Engineer: The target is a YgjP-like metallopeptidase domain-containing protein from Bacillota: MTLENGDILFYLGEKRILNVIREQRSRAKVKCVLDRILMWVPYEADYAFKRECLEKWYRKEALSLIEEKAGQFAESLAVHFENIRIKDQKSRWGSCSSKGNLNFNWRIIMAPEPVCDYVIIHELCHLIFMDHSVNFWNLVESACPRYQQYKKWLKENGKKLYPF

The starting binder is a nanobody: QVQLQESGGGLVQAGGSLRLSCAASGYDLSTSPVGWYRQAPGKEREFVAAIVGLGITVYADSVKGRFTISRDNAKNTVYLQMNSLKPEDTAVYYCAAYDLRLREFAYWGQGTQVTVSS

Predicted starting complex, target first:
Amino acid sequence: MTLENGDILFYLGEKRILNVIREQRSRAKVKCVLDRILMWVPYEADYAFKRECLEKWYRKEALSLIEEKAGQFAESLAVHFENIRIKDQKSRWGSCSSKGNLNFNWRIIMAPEPVCDYVIIHELCHLIFMDHSVNFWNLVESACPRYQQYKKWLKENGKKLYPF
Amino acid sequence: QVQLQESGGGLVQAGGSLRLSCAASGYDLSTSPVGWYRQAPGKEREFVAAIVGLGITVYADSVKGRFTISRDNAKNTVYLQMNSLKPEDTAVYYCAAYDLRLREFAYWGQGTQVTVSS
């Protein structure tokens, strides 16, 4: 992907069409309007500049979206987490520390919404069971009945979350 | 100040049923995970069932389909309906309540004995 006009990106599994708007400016601006991601960049912006701007936008959206969803799910589960941190680690989509800090790869917000929700719910379940025992998976299943489909989706489609 | 009191244990024949109750004082059972653990002689305490949040229940595989956890918020009481009891269900059953700040089941009752004879 070269990050040019017409490139297809994803937000909660829904297509977003990239519109690159070149004008006289020093800083980029990124905004989602309907099915479009509008990116205003300097005339001279190269791929590296556009990539950094788009990643910053996705990270900001991910933090906001994941904090809102995690808050709603935590209320449903009657649990408490401390901090949410946004990461770009390829080894895992999320993690939970013993101190209640949640980490998420920002790229999960590109996945279909149920898959994104599954990752968040999975980490919240660690606030009750810190291991991957049968009890942990039973809790995940109770909180997210179709979780096996979403886990499978990530295994089979995780590369689609790396368009850039 | 938090106190949990179990009741309803006893001796029952295999295939029978019992309903355990756990009444709480100094703690609102509707606001945190609450559940049941059990400990058989010579074994470690094991998870049985819990209510997590609003209507989310979780069961150990060994009891799934036979046991049902429920909560009556008006009575500040959680129940464990135990059906199709087996000798291997024989244990002391403990009510446990979760502490949101400690992120663990921190409050425990004294336990109630359940004995299933063949």

How does it sit?

Analyst: Numbering each chain sequentially, without an antibody scheme, CDR2 lies against target helix residues S76, L77, N138, L139 and S142. Framework F47 meets target F129 and N135, while CDR3 reaches target V79, E82, K99 and I128. None of these binders has been made or assayed, so structures and outcomes alike are predictions.

Engineer: Briefly, what does Y98F do for binding?

Analyst: It improves predicted binding, making this variant the incumbent, the design to beat. Removing the hydroxyl in CDR3 costs a hydrogen bond to the target's L127 backbone, but the ring still rests on target I128. Binder R103 gains a bond to the target's S98 backbone, which may compensate.

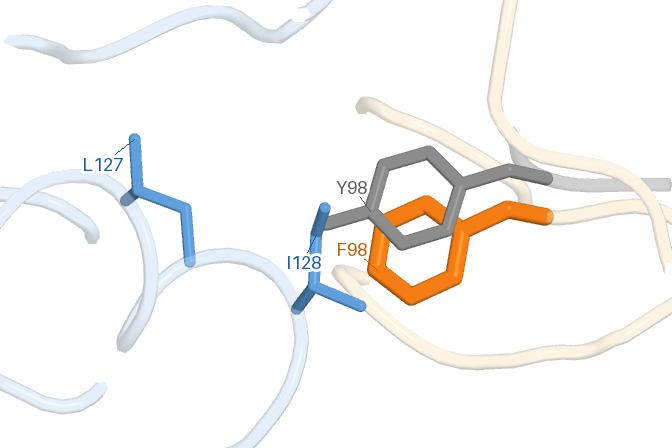
Y98F near target L127 and I128, with the old side chain gray, the new one orange and target residues blue. The close-ups each come from a single predicted structure, whose polar contacts are dashed; the discussion ignores those that don't recur across predictions.

Engineer: Does V58F/Y59S retain less affinity than the incumbent?

Analyst: Yes, far less is predicted, with no reliable pose. In CDR2, V58 sits against target N138 and L139, and Y59 bonds to that asparagine through its backbone. Phenylalanine may crowd the helix, or serine may support the strand poorly.

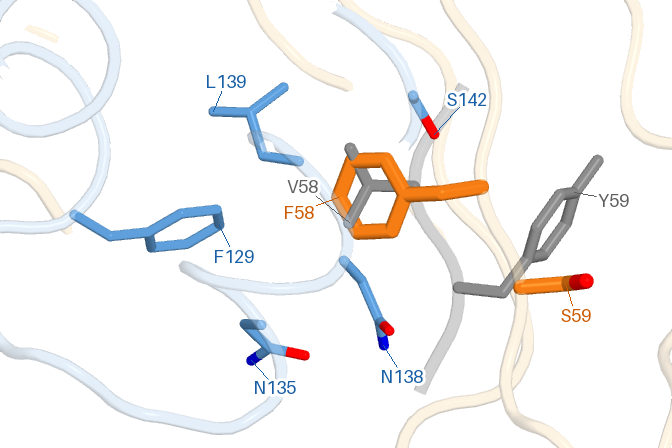
V58F/Y59S beside target N135, N138 and L139.

Engineer: How does L54F/R103L stack up?

Analyst: Far behind on predicted binding, and its placement is uncertain. CDR2's L54 only grazes target S76, but CDR3's R103 bonds to the target backbone at S98 and K99. A leucine side chain cannot do that, which may contribute.

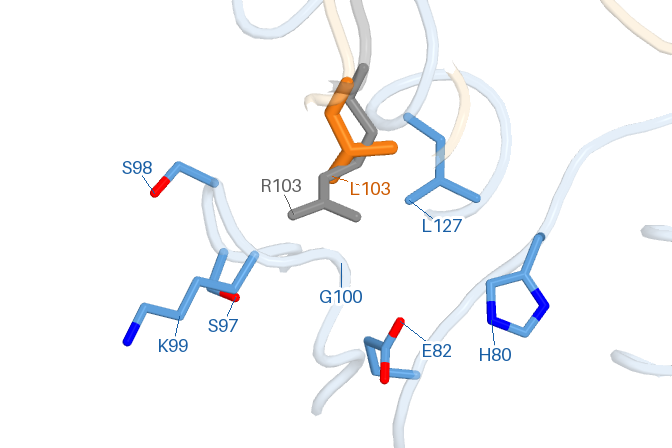
R103L near target E82, S98, K99 and G100.

Engineer: How does binding shift, if at all, with L54R/I56R/Y59H?

Analyst: Sharply downward in the prediction, without a settled pose. Among these CDR2 residues, I56 covers target L77 and S142. Arginine would bring charge to that partly greasy patch, though any of the mutations could be responsible.

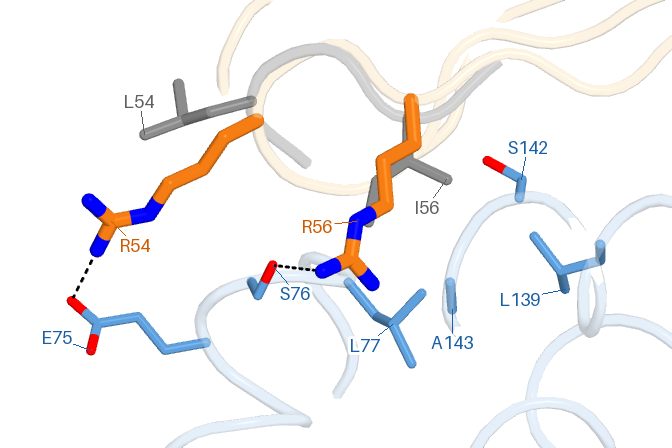
I56R and L54R near target S76, L77 and S142.

Engineer: Is binding better after G53N/V58L/R103K, or not?

Analyst: It is predicted to be much worse, with no dependable placement. Binder G53 makes a backbone hydrogen bond with target L77, which an added side chain might disturb. The other mutations look conservative, but they also alter contact residues, so the cause stays open.

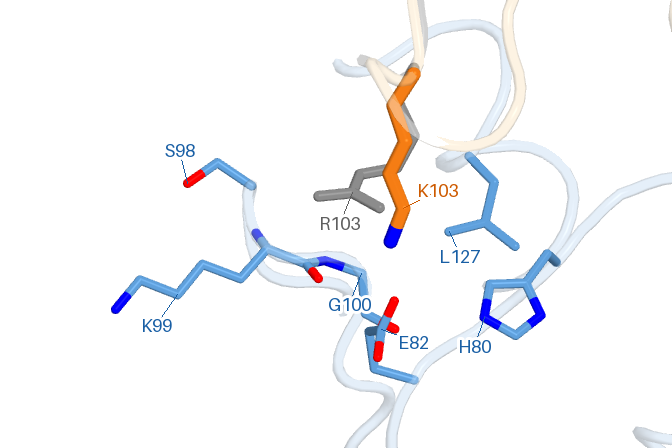
R103K, laid onto the earlier pose, near target S98, K99 and G100.

Engineer: What is the binding consequence of G53V?

Analyst: Decline, and a large predicted one. This mutation alone leaves no credible pose. CDR2 probably needs glycine's small size or backbone freedom to bond with target L77.

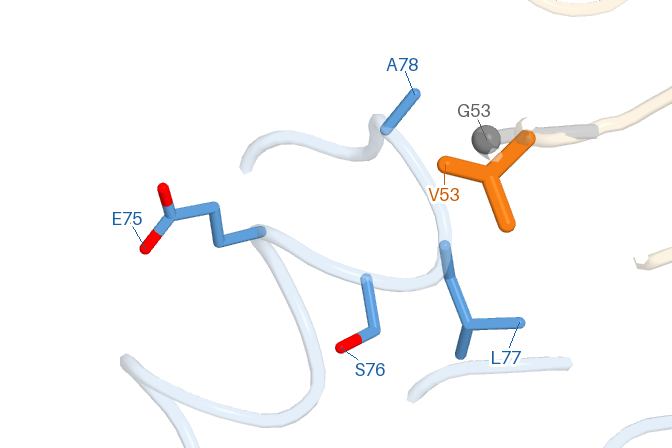
G53V beside target S76, L77 and A78.

Engineer: F98L/R103Q and binding?

Analyst: The pair badly impairs predicted binding and leaves the pose unresolved. CDR3 gives up its ring against target I128 and its long, charged reach toward target S98 and K99. Either loss could matter.

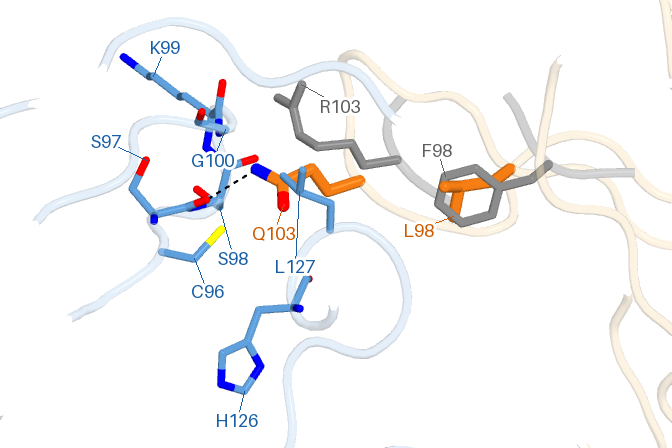
F98L/R103Q near target S98, K99 and L127.

Engineer: Does T31K/L54N/F98Y hold less affinity than the incumbent?

Analyst: No, it is predicted to hold more, and becomes the incumbent. Binder N54 hydrogen-bonds to and nestles against target S76, a polar partner that leucine only skimmed. Restored Y98 regains its bond to the target's L127 backbone, while CDR1's position 31 remains marginal at target A78. Binder V52, I56 and K64 loosen or lose contact with target I128, L77 and N138, respectively. N54 is a plausible source of the gain, since tyrosine alone fared worse than phenylalanine, but it is not isolated.

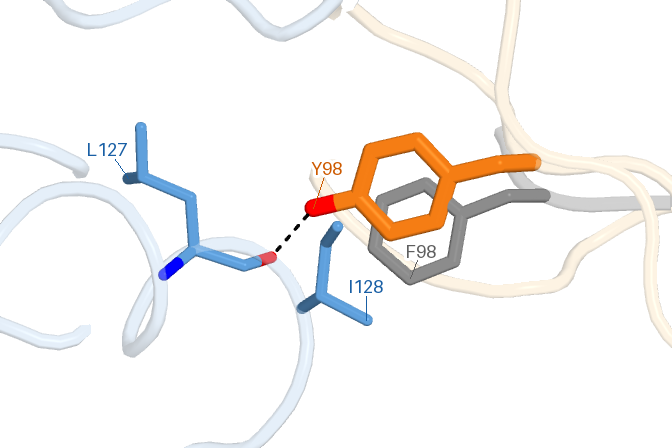
F98Y beside target L127 and I128.

Engineer: Where does P33I/G53V/T57L stand against that incumbent?

Analyst: Far behind in computed binding. Binder V53 touches target A78 but forfeits the backbone bond to target L77, again suggesting that glycine matters. In CDR1, I33 keeps proline's contact with target I128 but loses target A78. Binder L57 preserves the backbone bond to target S142.

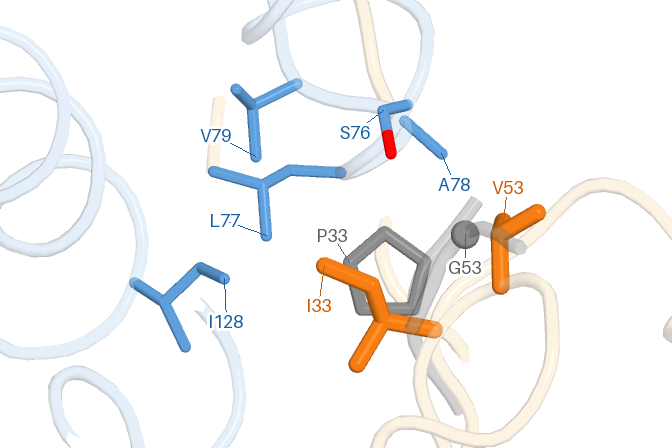
P33I and G53V near target L77, A78 and I128.

Engineer: Can you tell me how binding moves with S32N/Y98D/L100F?

Analyst: Steeply downward, as modelled, with no trustworthy pose. CDR1's S32 hardly reaches target A78, whereas binder Y98 and L100 cover target I128 and V79. Aspartate likely suits that hydrophobic surface poorly, and phenylalanine may be too bulky at 100.

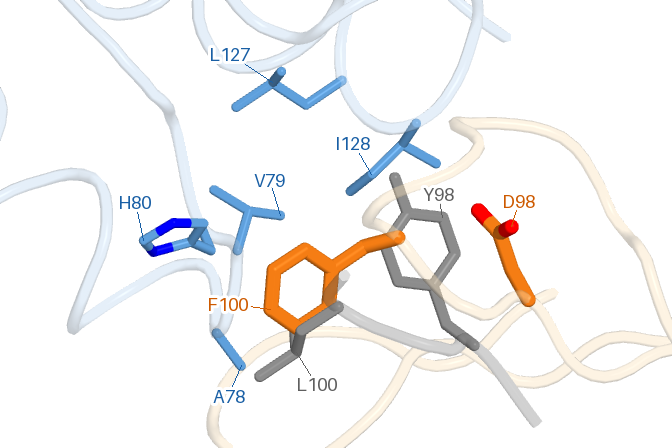
Y98D and L100F near target V79, L127 and I128.

Engineer: Is binding better after I56W/Y98E?

Analyst: No, it is expected to be far worse, and the binder cannot be placed reliably. Tryptophan may overfill the space where binder I56 meets target S142 and A143. Glutamate again replaces the ring beside target I128 with a charge.

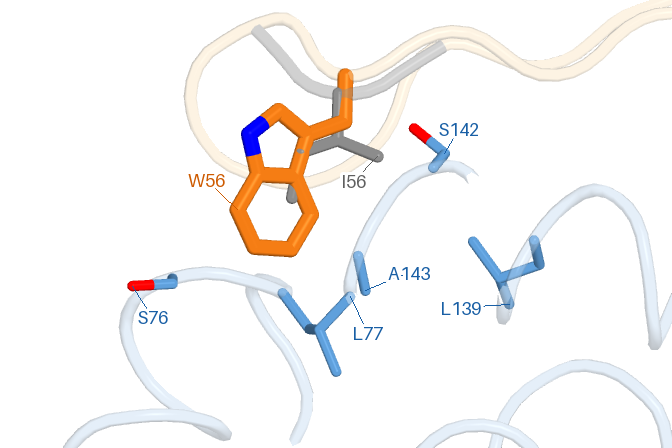
I56W near target L77, S142 and A143.

Engineer: A verdict on the effect of V52Y/G53F/N54H on binding?

Analyst: Decline, predicted to be severe. The binder adopts a different pose, with Y52 against target V33, L34 and R36 and bonding to target D35 and R36. Binder F53 brushes target L34, and H54 has no steady partner. The bonds to target S76 and L77 are gone, suggesting that this bulkier CDR2 no longer fits its original site.

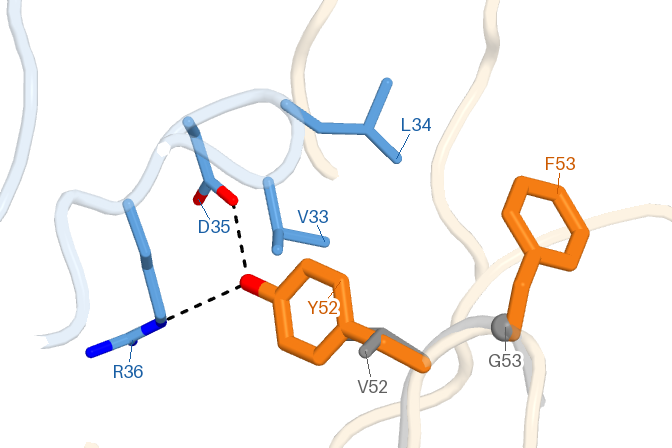
V52Y and G53F near target V33, L34, D35 and R36, with the old binder laid onto the new pose.

Engineer: Briefly, Y59E/L100E and binding?

Analyst: It greatly impairs modelled binding. Binder E59 keeps the backbone bond to target N138, but E100 only skims target A78, V79 and H80, where leucine sat firmly on the valine. Lost hydrophobic contact is a likely cause, though removing the binder's Y59 ring may also count.

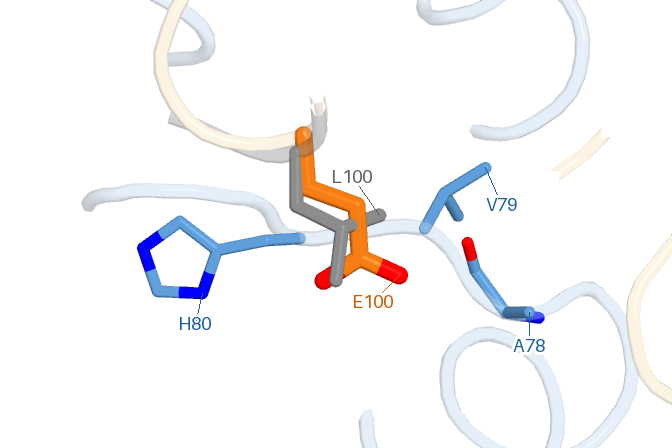
L100E beside target A78, V79 and H80.

Engineer: Does V52M/L100P retain less affinity than the incumbent?

Analyst: No, far more is predicted, and it takes over as incumbent. Where valine scarcely reached target L77 and I128, binder M52 settles against both and target L139, so its longer, flexible chain appears to fill a hydrophobic recess. Binder P100 keeps target V79 and adds target A78, while binder I56 regains target L77. The mutations arrive together, so neither earns sole credit.

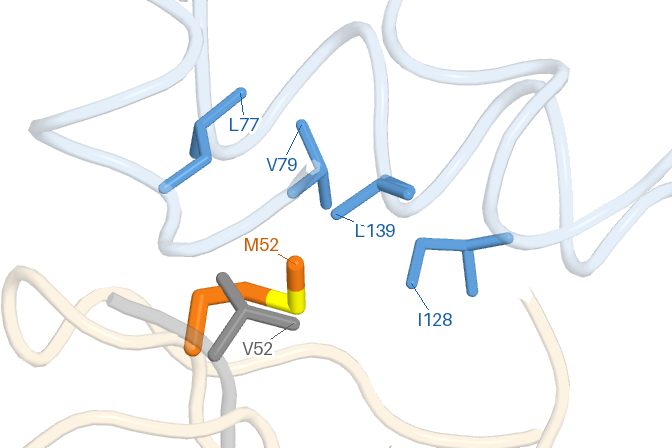
V52M among target L77, V79, I128 and L139.

Engineer: How does Y98D/F105H compare with the incumbent?

Analyst: Far behind on predicted binding, with no convincing pose. Binder Y98 lies against target V79 and I128 and bonds to the target's L127 backbone, while CDR3's F105 just brushes that isoleucine. Losing the tyrosine ring seems the likelier cause.

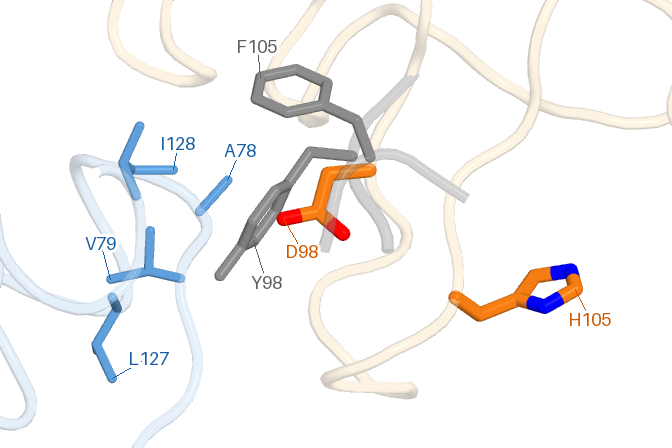
Y98D/F105H, laid onto the earlier pose, near target V79, L127 and I128.

Engineer: Which design comes out best overall?

Analyst: The one carrying T31K/V52M/L54N/L100P, with position 98 back at tyrosine. It has a confidently modelled interface and is predicted to bind far better than the start: QVQLQESGGGLVQAGGSLRLSCAASGYDLSKSPVGWYRQAPGKEREFVAAIMGNGITVYADSVKGRFTISRDNAKNTVYLQMNSLKPEDTAVYYCAAYDPRLREFAYWGQGTQVTVSS

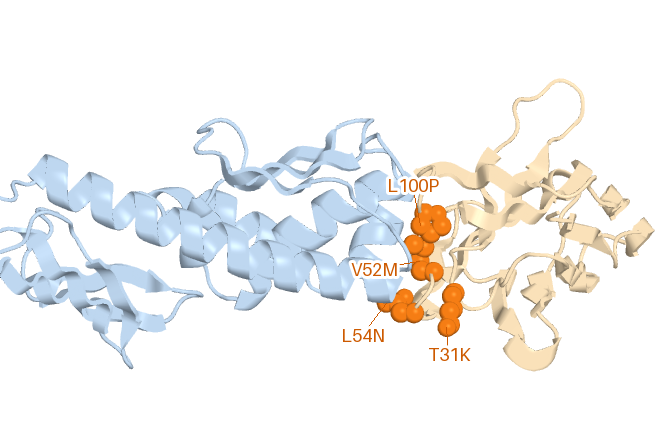
The whole final complex, with the target pale blue, the binder pale orange and side chains that differ from the start as orange spheres.

Engineer: What does this target want from a binder?

Analyst: The predictions favor hydrophobic cover over target L77, A78, V79, I128 and L139, supplied by binder P33, M52, I56, V58, P100 and an aromatic ring at 98. They also favor CDR2 lying close enough for backbone bonds to target S76, L77, N138 and S142, with glycine at 53 and a small polar asparagine at 54. Around that core, binder F47 rests on target F129, binder D61 and K64 bond to target N138, and binder R101 and R103 engage target H80, E82 and K99.

The clearest thing to avoid is a larger residue at binder position 53. With less certainty, because those mutations come in combinations, the predictions also disfavor acidic residues at 98 or 100, bigger side chains at 56 or 58, and replacing Y59 or R103.